The binder covered a surface where a run of the target's strands lies beside one of its helices, presenting hydrophobic side chains, exposed backbone and a scattering of charges. The target was a bacterial eRF1 domain-containing protein, and the binder a helical minibinder of 92 residues.

Target sequence: MKNKVGLWVDHRKAVIVTLENQRETVQIILSTIEKRTRFSIGSHSDTPKGLSGAIAEETRNRQYIVHLGKYFSEIAFNIRTADSIFLFGPGEAKIQFASYLKKEKLDGKIATIDTVDKMTDRQIFTKMHDYFVHA

Starting binder sequence: SIRRLARRLARISGNDDEDVESRARSIRRLVREVRAELADEDLDEDEREQLETIARAAYLQYARLKKGSFEGDDDRADARHFKAFVKEARRQ

Modelled complex:
Amino acid sequence: MKNKVGLWVDHRKAVIVTLENQRETVQIILSTIEKRTRFSIGSHSDTPKGLSGAIAEETRNRQYIVHLGKYFSEIAFNIRTADSIFLFGPGEAKIQFASYLKKEKLDGKIATIDTVDKMTDRQIFTKMHDYFVHA
Amino acid sequence: SIRRLARRLARISGNDDEDVESRARSIRRLVREVRAELADEDLDEDEREQLETIARAAYLQYARLKKGSFEGDDDRADARHFKAFVKEARRQ
């Protein structure tokens, strides 16, 4: 059974292309992580907040973890039968997802993790197809 | 919603039991809906990018189904084929 998967992942979406027996299928999984939460995680706050501000920040962090877990679990479900995964993306999402897979004991499926700059959709699909041809 | 369109693409992509013509027709119908959503003046940039990703993925699936010349390394030809694909969906 040879099921190859190309997986682009960032905090907004995952693009999954599966190649099995010359049949190619495409899946798009959209993140449930709110845009505001994504910006908060990516920027630093230099000003300490009082107790109520600290509680609000902790609540937001918990919600982020919940939404990140939901997003990653949906991706993992759709690639659970993969024999080999080519994982790539521009930021921390791919490393966070690899850690999620490790906790689920699925990290052995990851063939490569590649850090790339932001890509157009065409570039994403081209890179996946290049992997399928040369892997 | 955009999520529903993404799920519909996955369903079309994974449906081995439908013949090629039926799947191609489903993809064209999906693209028509994506284009209708893209016409919404209230879309933010994230929503627009998500819809454009679905349109590109639909184009890829359509090209694979037809085994045509849509596949290739030539950026100009790909851009022309993608534009034509989206435009054709508009007419239906």

Every structure and every effect on binding described here was computed, not measured.

In the starting model, the binder's first helix lay along the target strand running from T25 to L30. Its third helix reached across target I28 to D121 and F125, while binder D75 and D78 paired with target R122. Each candidate was made from the incumbent, the best design so far, and compared with it. Substitutions always refer to the binder.

## Candidate 1: A10Y and E52R

For A10Y with E52R, predicted binding to the target was lower. In the first helix, tyrosine packed on target Q27 just as alanine had. In the third, position 52 only grazed target D121 with either charge. Neither larger side chain found a new partner, and salt bridges from binder D46 to target R38 and from binder E49 to target R12 disappeared. Those losses may explain the decline, though neither substitution could be singled out. The starting design remained the incumbent.

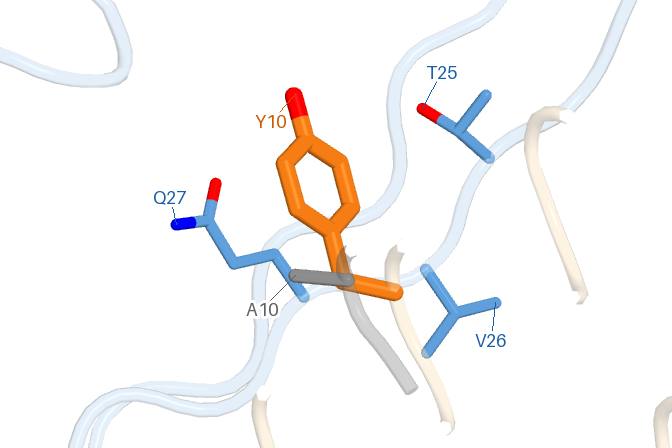
A10Y beside target T25, V26 and Q27, with the old side chain in gray, the new one in orange and target residues in blue. Dashes in these pictures mark polar contacts in a single prediction; the text counts only contacts that most of the models share.

## Candidate 2: I2P

Against the incumbent, I2P likely won on binding. Isoleucine at the start of the first helix had packed on target L30, which proline hardly reached. Elsewhere, however, binder R3 settled against target T32, and binder Q61 gained hydrogen bonds to the backbone of target E24 and V26, while packing on target Q27 and R23 was lost. Proline is well tolerated at the beginning of a helix, and the benefit may have come from a small adjustment in how the binder sat. I2P was carried forward.

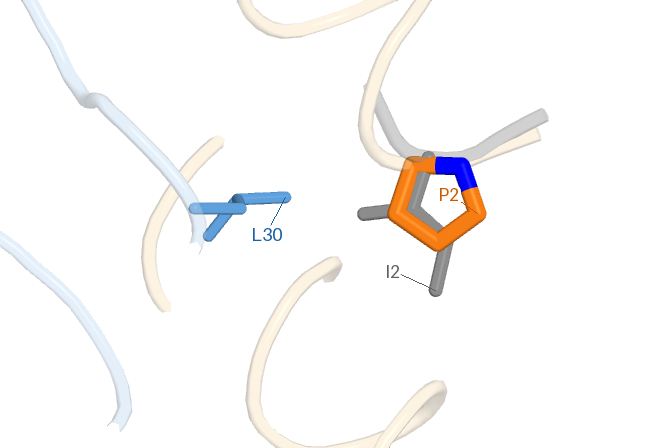
I2P beside target L30.

## Candidate 3: S13A and N15G

In the variant with S13A and N15G, modelled recognition of the target was intact. Binder S13 had hydrogen-bonded to the backbone of target V26. Alanine lacked the hydroxyl for that, but packed on target T25 and used its own backbone to bond with target R23, perhaps an even trade. Loop position 15 only brushed target R23 before and after. The incumbent stayed.

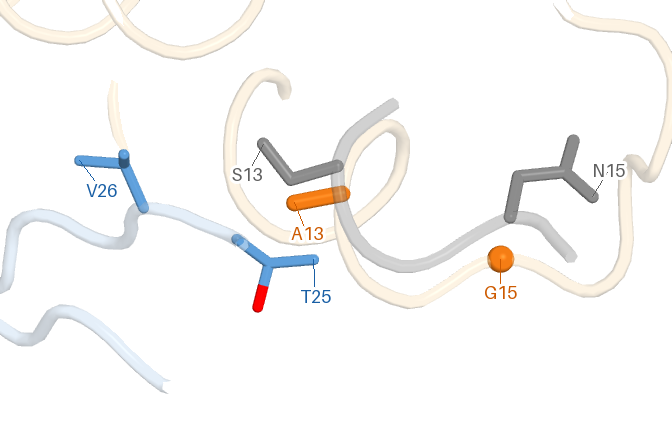
S13A and N15G near target T25 and V26.

## Candidate 4: T53N and D73E

Carrying T53N and D73E, the binder was predicted to be severely impaired in binding. T53, in the third helix, had hydrogen-bonded to target K13 and D121 and packed against them and I28, whereas binder D73 sat in a loop with no lasting target contact. The variant could not be placed on the target with confidence, so its new contacts were unknown. Suspicion fell on position 53, although this pair alone could not settle the matter. Neither change was kept.

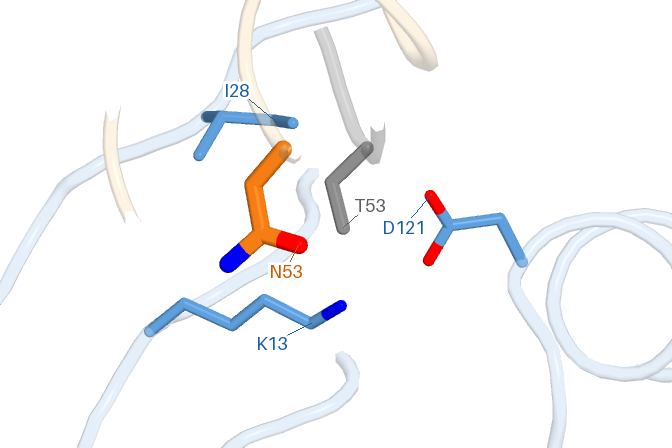
T53N among target K13, I28 and D121.

## Candidate 5: Q61E and D74N

Together, Q61E and D74N weakened predicted binding. Glutamine 61, in the third helix, had bonded to the backbone of target E24 and V26, but glutamate scarcely touched V26. A carboxylate cannot donate hydrogen bonds as an amide does, and it also brought negative charge near target E24. Binder loop position 74 had no consistent contact in either form, making Q61E the likelier cause. The pair was dropped.

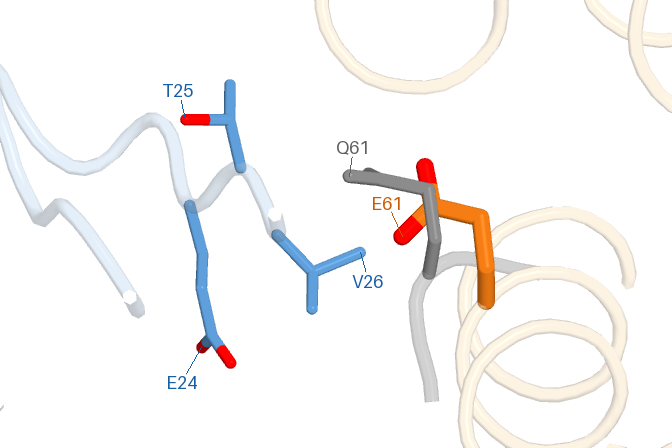
Q61E facing target E24, T25 and V26.

## Candidate 6: R3M

For R3M, computed binding held steady. Arginine in the first helix had formed a salt bridge with target E74 and a hydrogen bond to the backbone of target L30. Methionine kept only the packing on target L30 and T32. Meanwhile, binder R7 took over the bridge to E74 and binder A6 gained contact with L30, which may have covered the loss. The incumbent kept its arginine.

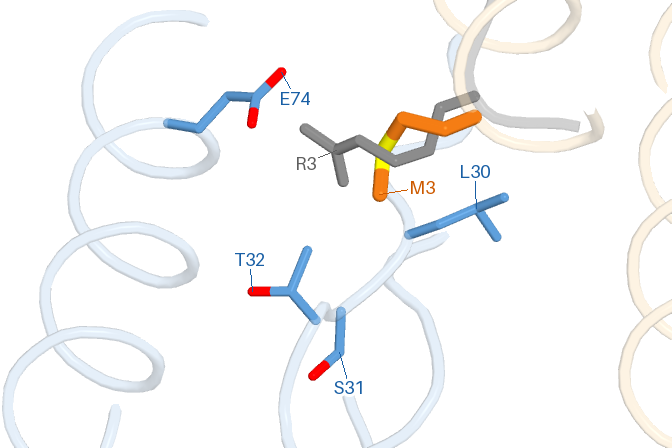
R3M near target L30, S31, T32 and E74.

## Candidate 7: L9N, S13I and R64T

Against the incumbent, L9N, S13I and R64T likely lost on binding by a wide margin. In the first helix, N9 made a hydrogen bond to the backbone of target V26, which leucine had barely reached. I13 gave up serine's bond to that backbone, instead packing on target T25 and Q27 and bonding through its main chain to target R23. In the third helix, T64 still packed on target E24 but replaced arginine's salt bridge with a hydrogen bond.

These exchanges did not obviously account for so large a drop. All the new residues favor helices less than those they replaced, which may have contributed. None was retained.

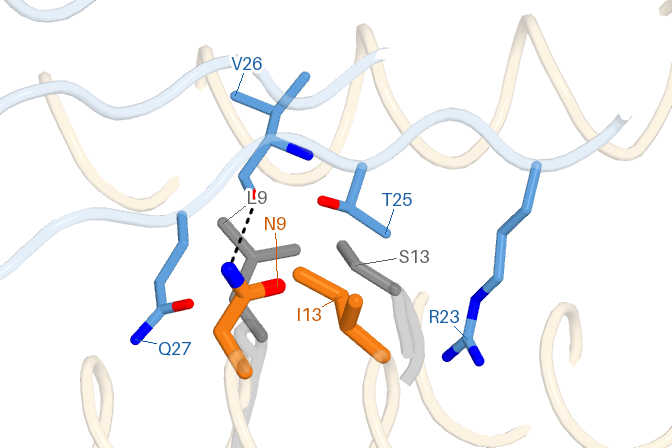
S13I and L9N along target R23, T25, V26 and Q27.

## Candidate 8: T53N

In the T53N variant, predicted recognition of the target was far poorer. As in candidate 4, no reliable bound arrangement emerged, showing that this substitution was enough without D73E. Threonine combines a hydroxyl, suited to target K13 and D121, with a methyl group, suited to a hydrophobic neighbor such as target I28. Asparagine is polar too, but its longer reach and lack of a methyl probably fit this mixed site badly. T53 stayed.

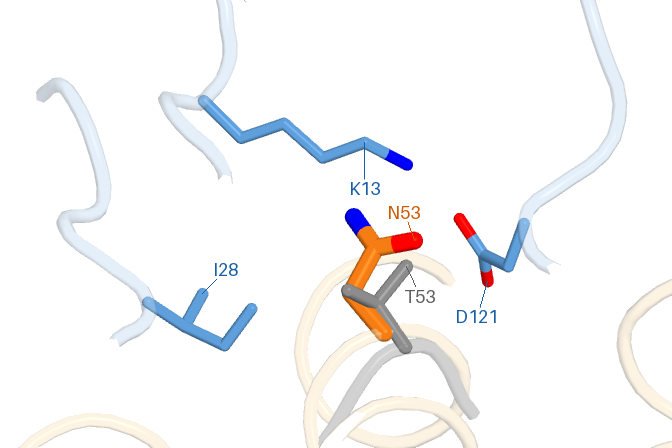
T53N with target K13, I28 and D121, the variant laid onto the earlier design's pose.

## Candidate 9: E49M and Q61I

Carrying E49M and Q61I, the binder was expected to bind much more weakly. Both third-helix substitutions traded polar interactions for packing. Methionine rested on target R12 where glutamate had formed a salt bridge, and isoleucine rested on target V26 where glutamine had bonded to the backbone of target E24 and V26. Hydrophobic contact seemed a poor replacement beside charged and backbone groups, though the share of each change was unresolved. The incumbent stood.

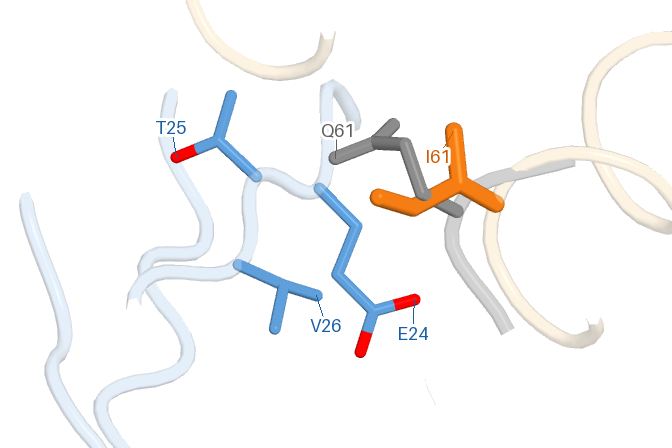
Q61I beside target E24, T25 and V26.

## Candidate 10: D73N

D73N left predicted binding unchanged. Neither aspartate nor asparagine at this loop position made sustained contact with the target, so removing the charge probably had little to affect. It was not adopted.

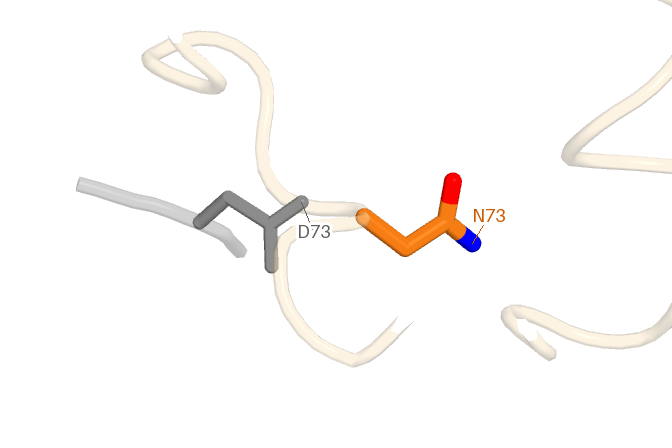
D73N, with the old binder laid onto the new pose and no target residue close enough to draw.

## Candidate 11: R3D, A6M and Q50E

For R3D, A6M and Q50E together, computed binding was far lower. Binder R3 had paired with target E74 and packed on target L30 and T32, binder A6 had packed on target I28, and binder Q50 on target L30. The variant had no trustworthy pose to inspect. Since methionine had been tolerated at position 3, losing arginine was unlikely to be the whole story. Repulsion from target E74, crowding at I28 and new charge beside L30 were all plausible. The set was discarded.

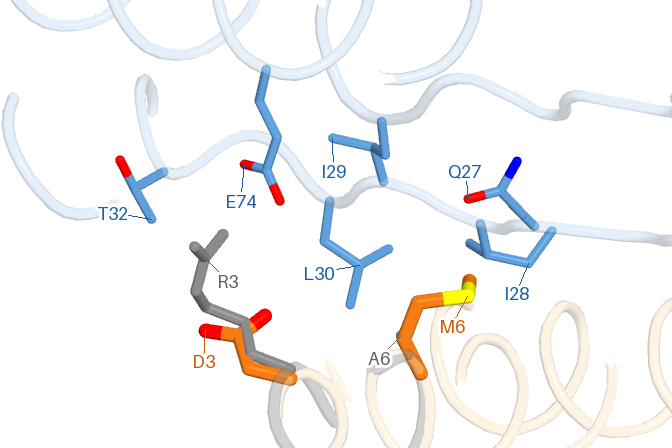
R3D and A6M near target I28, L30, T32 and E74, the variant laid onto the earlier design's pose.

## Candidate 12: P2I and D16R

Against the incumbent, P2I with D16R likely tied on binding. Restoring isoleucine restored its packing on target L30. In the loop, arginine 16 packed on target R23, but put like charges together where aspartate had made a salt bridge. Binder A10 regained target Q27, and the backbone of binder N15 bonded to target R23. Undoing I2P and reversing a charge might both have been expected to hurt, and these gains did not clearly explain the tie. P2 and D16 remained.

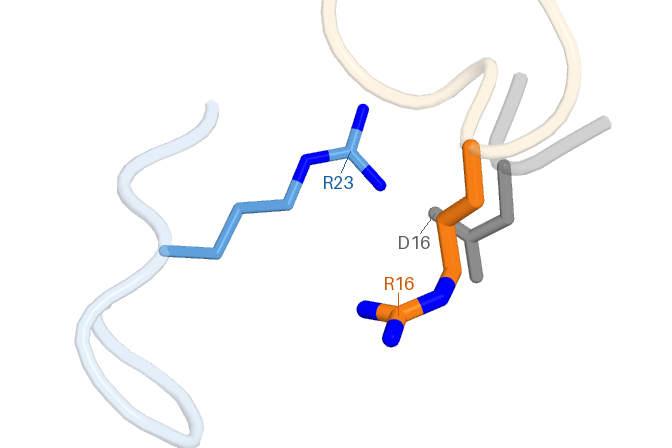
D16R beside target R23.

## Candidate 13: R64F and F82Y

In the variant with R64F and F82Y, modelled recognition of the target was better. Arginine 64 had packed on target E24 and formed a salt bridge with it. Phenylalanine kept that packing and spread across target V17, L19 and V26, a hydrophobic patch well suited to an aromatic ring. The pose shifted, adding a salt bridge from binder D46 to target K35 and packing from binder Q61 to target T25.

Position 82, in the fourth helix, had no stable target contact before or after. That pointed to R64F, although it was never tried alone. Both substitutions entered the incumbent.

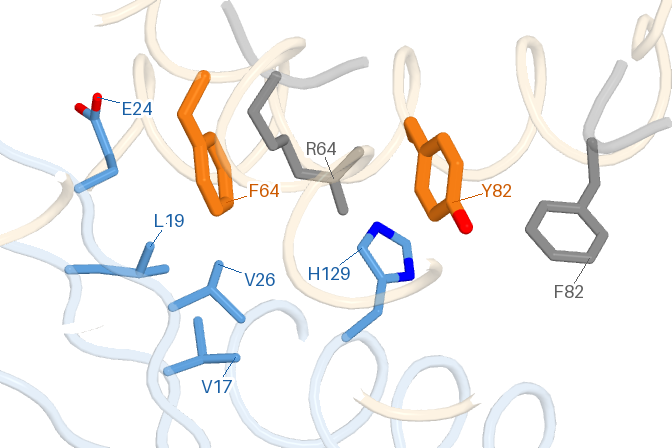
R64F and F82Y with target V17, L19, E24, V26 and H129.

## Candidate 14: R56F

Carrying R56F, the binder was essentially unchanged in predicted binding. Arginine in the third helix had packed on target D121, close to the like charge of target R122. Phenylalanine removed that repulsion and packed on target D121, R122 and F125. The binder moved, bringing its F70 onto target H129 and F132 but pulling its F64 off target V17. Gains and losses may have cancelled, and R56 was retained.

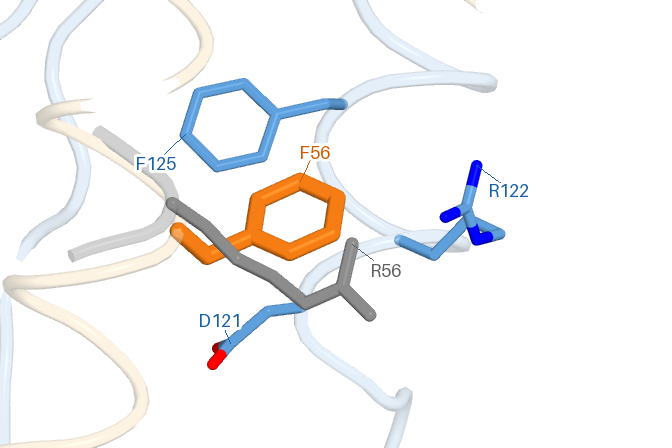
R56F against target D121, R122 and F125.

## Candidate 15: E47D

E47D left computed binding about where it was. This third-helix position had no regular partner on the target with either residue, and the shorter side chain preserved the charge. The incumbent was kept.

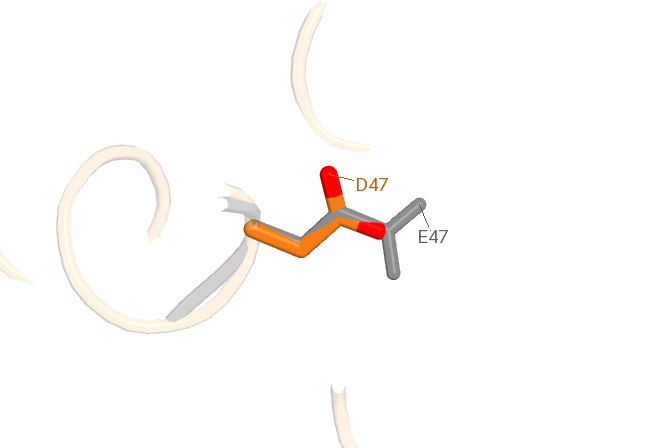
E47D, with no target residue near enough to draw.

## Candidate 16: Q61R

For Q61R, predicted binding was much lower. Arginine kept a hydrogen bond to the backbone of target E24 and added a salt bridge to its side chain, but lost glutamine's bond to the backbone of target V26 and its packing on target T25. The pose also shifted, separating binder T53 from target D121 and binder L60 from target V26. Glutamate, isoleucine and arginine at position 61 had all lacked the V26 backbone bond, suggesting that glutamine's length and amide group mattered more than an extra charge pair. Q61 stayed.

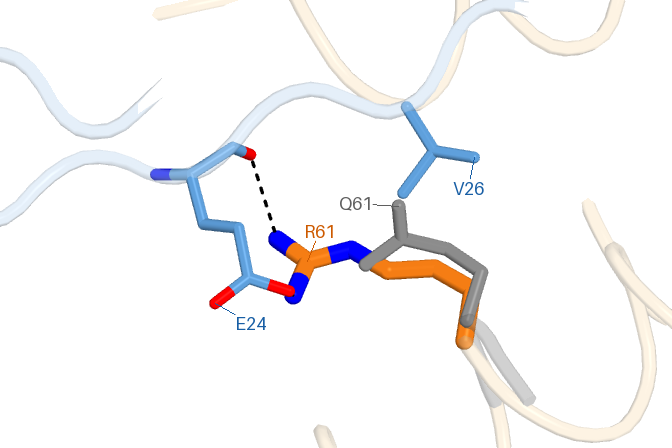
Q61R beside target E24 and V26, the old binder laid onto the new pose.

## Candidate 17: A10S, D78N and H81V

Against the incumbent, A10S, D78N and H81V likely won on binding. Serine 10 packed on target Q27 as alanine had. In the fourth helix, N78 exchanged aspartate's salt bridge with target R122 for a hydrogen bond and packing. V81 packed on target R122 and F125, where histidine had only skimmed target T126. Binder A77 also met target R122, and salt bridges formed from binder R7 to target E74 and from binder R56 to target D121.

A snugger fit around the long side chain of target R122 was a plausible explanation, but no substitution was isolated. All were carried forward.

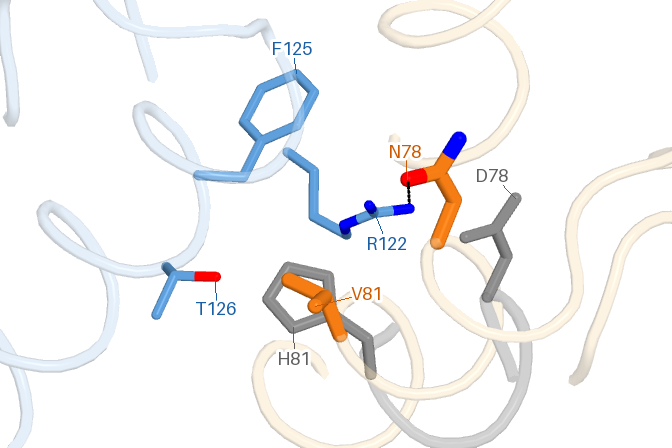
H81V and D78N near target R122, F125 and T126.

## Candidate 18: N78W

In the N78W variant, expected recognition of the target was poorer. Tryptophan gave up asparagine's hydrogen bond and packing with target R122 and lay against target H129 instead. The pose shifted, and at the binder's other end R3, S10 and D16 lost packing on target T32, Q27 and R23, respectively. The ring was probably too bulky for the place beside R122, and the incumbent held.

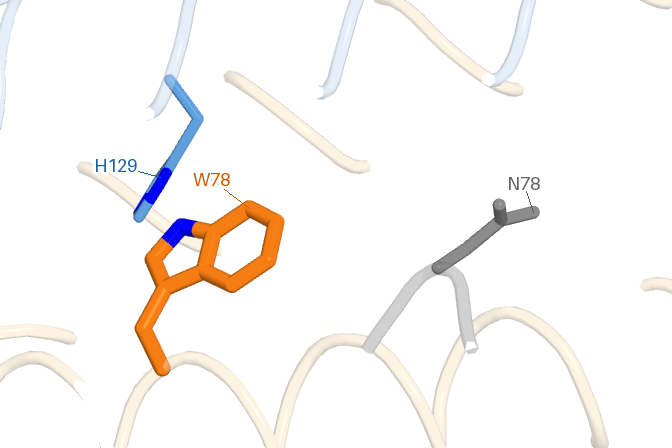
N78W beside target H129, the old binder laid onto the new pose.

## The final design

Candidate 17 was the best overall, carrying I2P, A10S, R64F, D78N, H81V and F82Y. It was predicted to bind far better than the starting design, with a confidently modelled interface.

Final binder sequence: SPRRLARRLSRISGNDDEDVESRARSIRRLVREVRAELADEDLDEDEREQLETIARAAYLQYAFLKKGSFEGDDDRANARVYKAFVKEARRQ

In this model, the binder's fourth helix lay along the target helix, with binder Y82 now on target F125, binder E88 on target H129, F132 and V133, and binder F85 packed among target V17, F125, M128, H129 and F132.

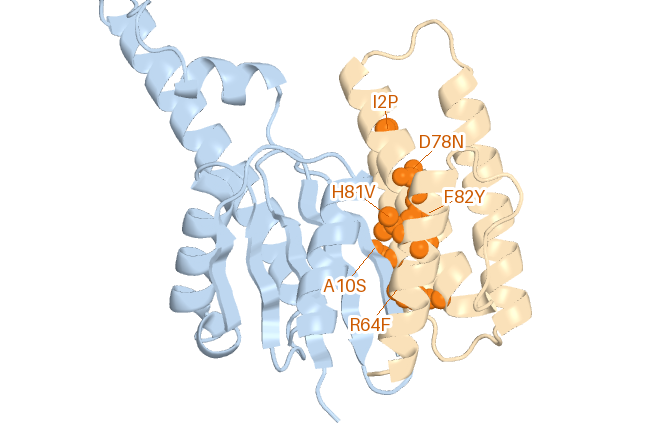
The final complex, with the target in pale blue, the binder in pale orange and side chains that differ from the start as orange spheres.

## What this target wants from a binder

The clearest predicted preferences, each tested by a single substitution, were for threonine at binder position 53, between target K13, I28 and D121, and glutamine at 61, against the backbone of target E24 and V26. Proline was favored over isoleucine at binder position 2.

With less certainty, since the changes came in groups, the predictions favored an aromatic ring at binder position 64 over target V17, L19 and V26, and compact residues at binder 78 and 81, polar and hydrophobic respectively, around target R122 and F125. The best design also kept small side chains at binder 6, 10 and 13 along the target strand, and acidic ones at binder 46 and 49 facing target R12. Binder positions 3, 47, 56 and 73 tolerated a replacement without predicted gain.

The predictions argued against asparagine at binder position 53, replacing glutamine at 61 and tryptophan at 78, and more tentatively against added bulk or negative charge where the first helix met the target. A new contact was seldom enough if the fit elsewhere suffered.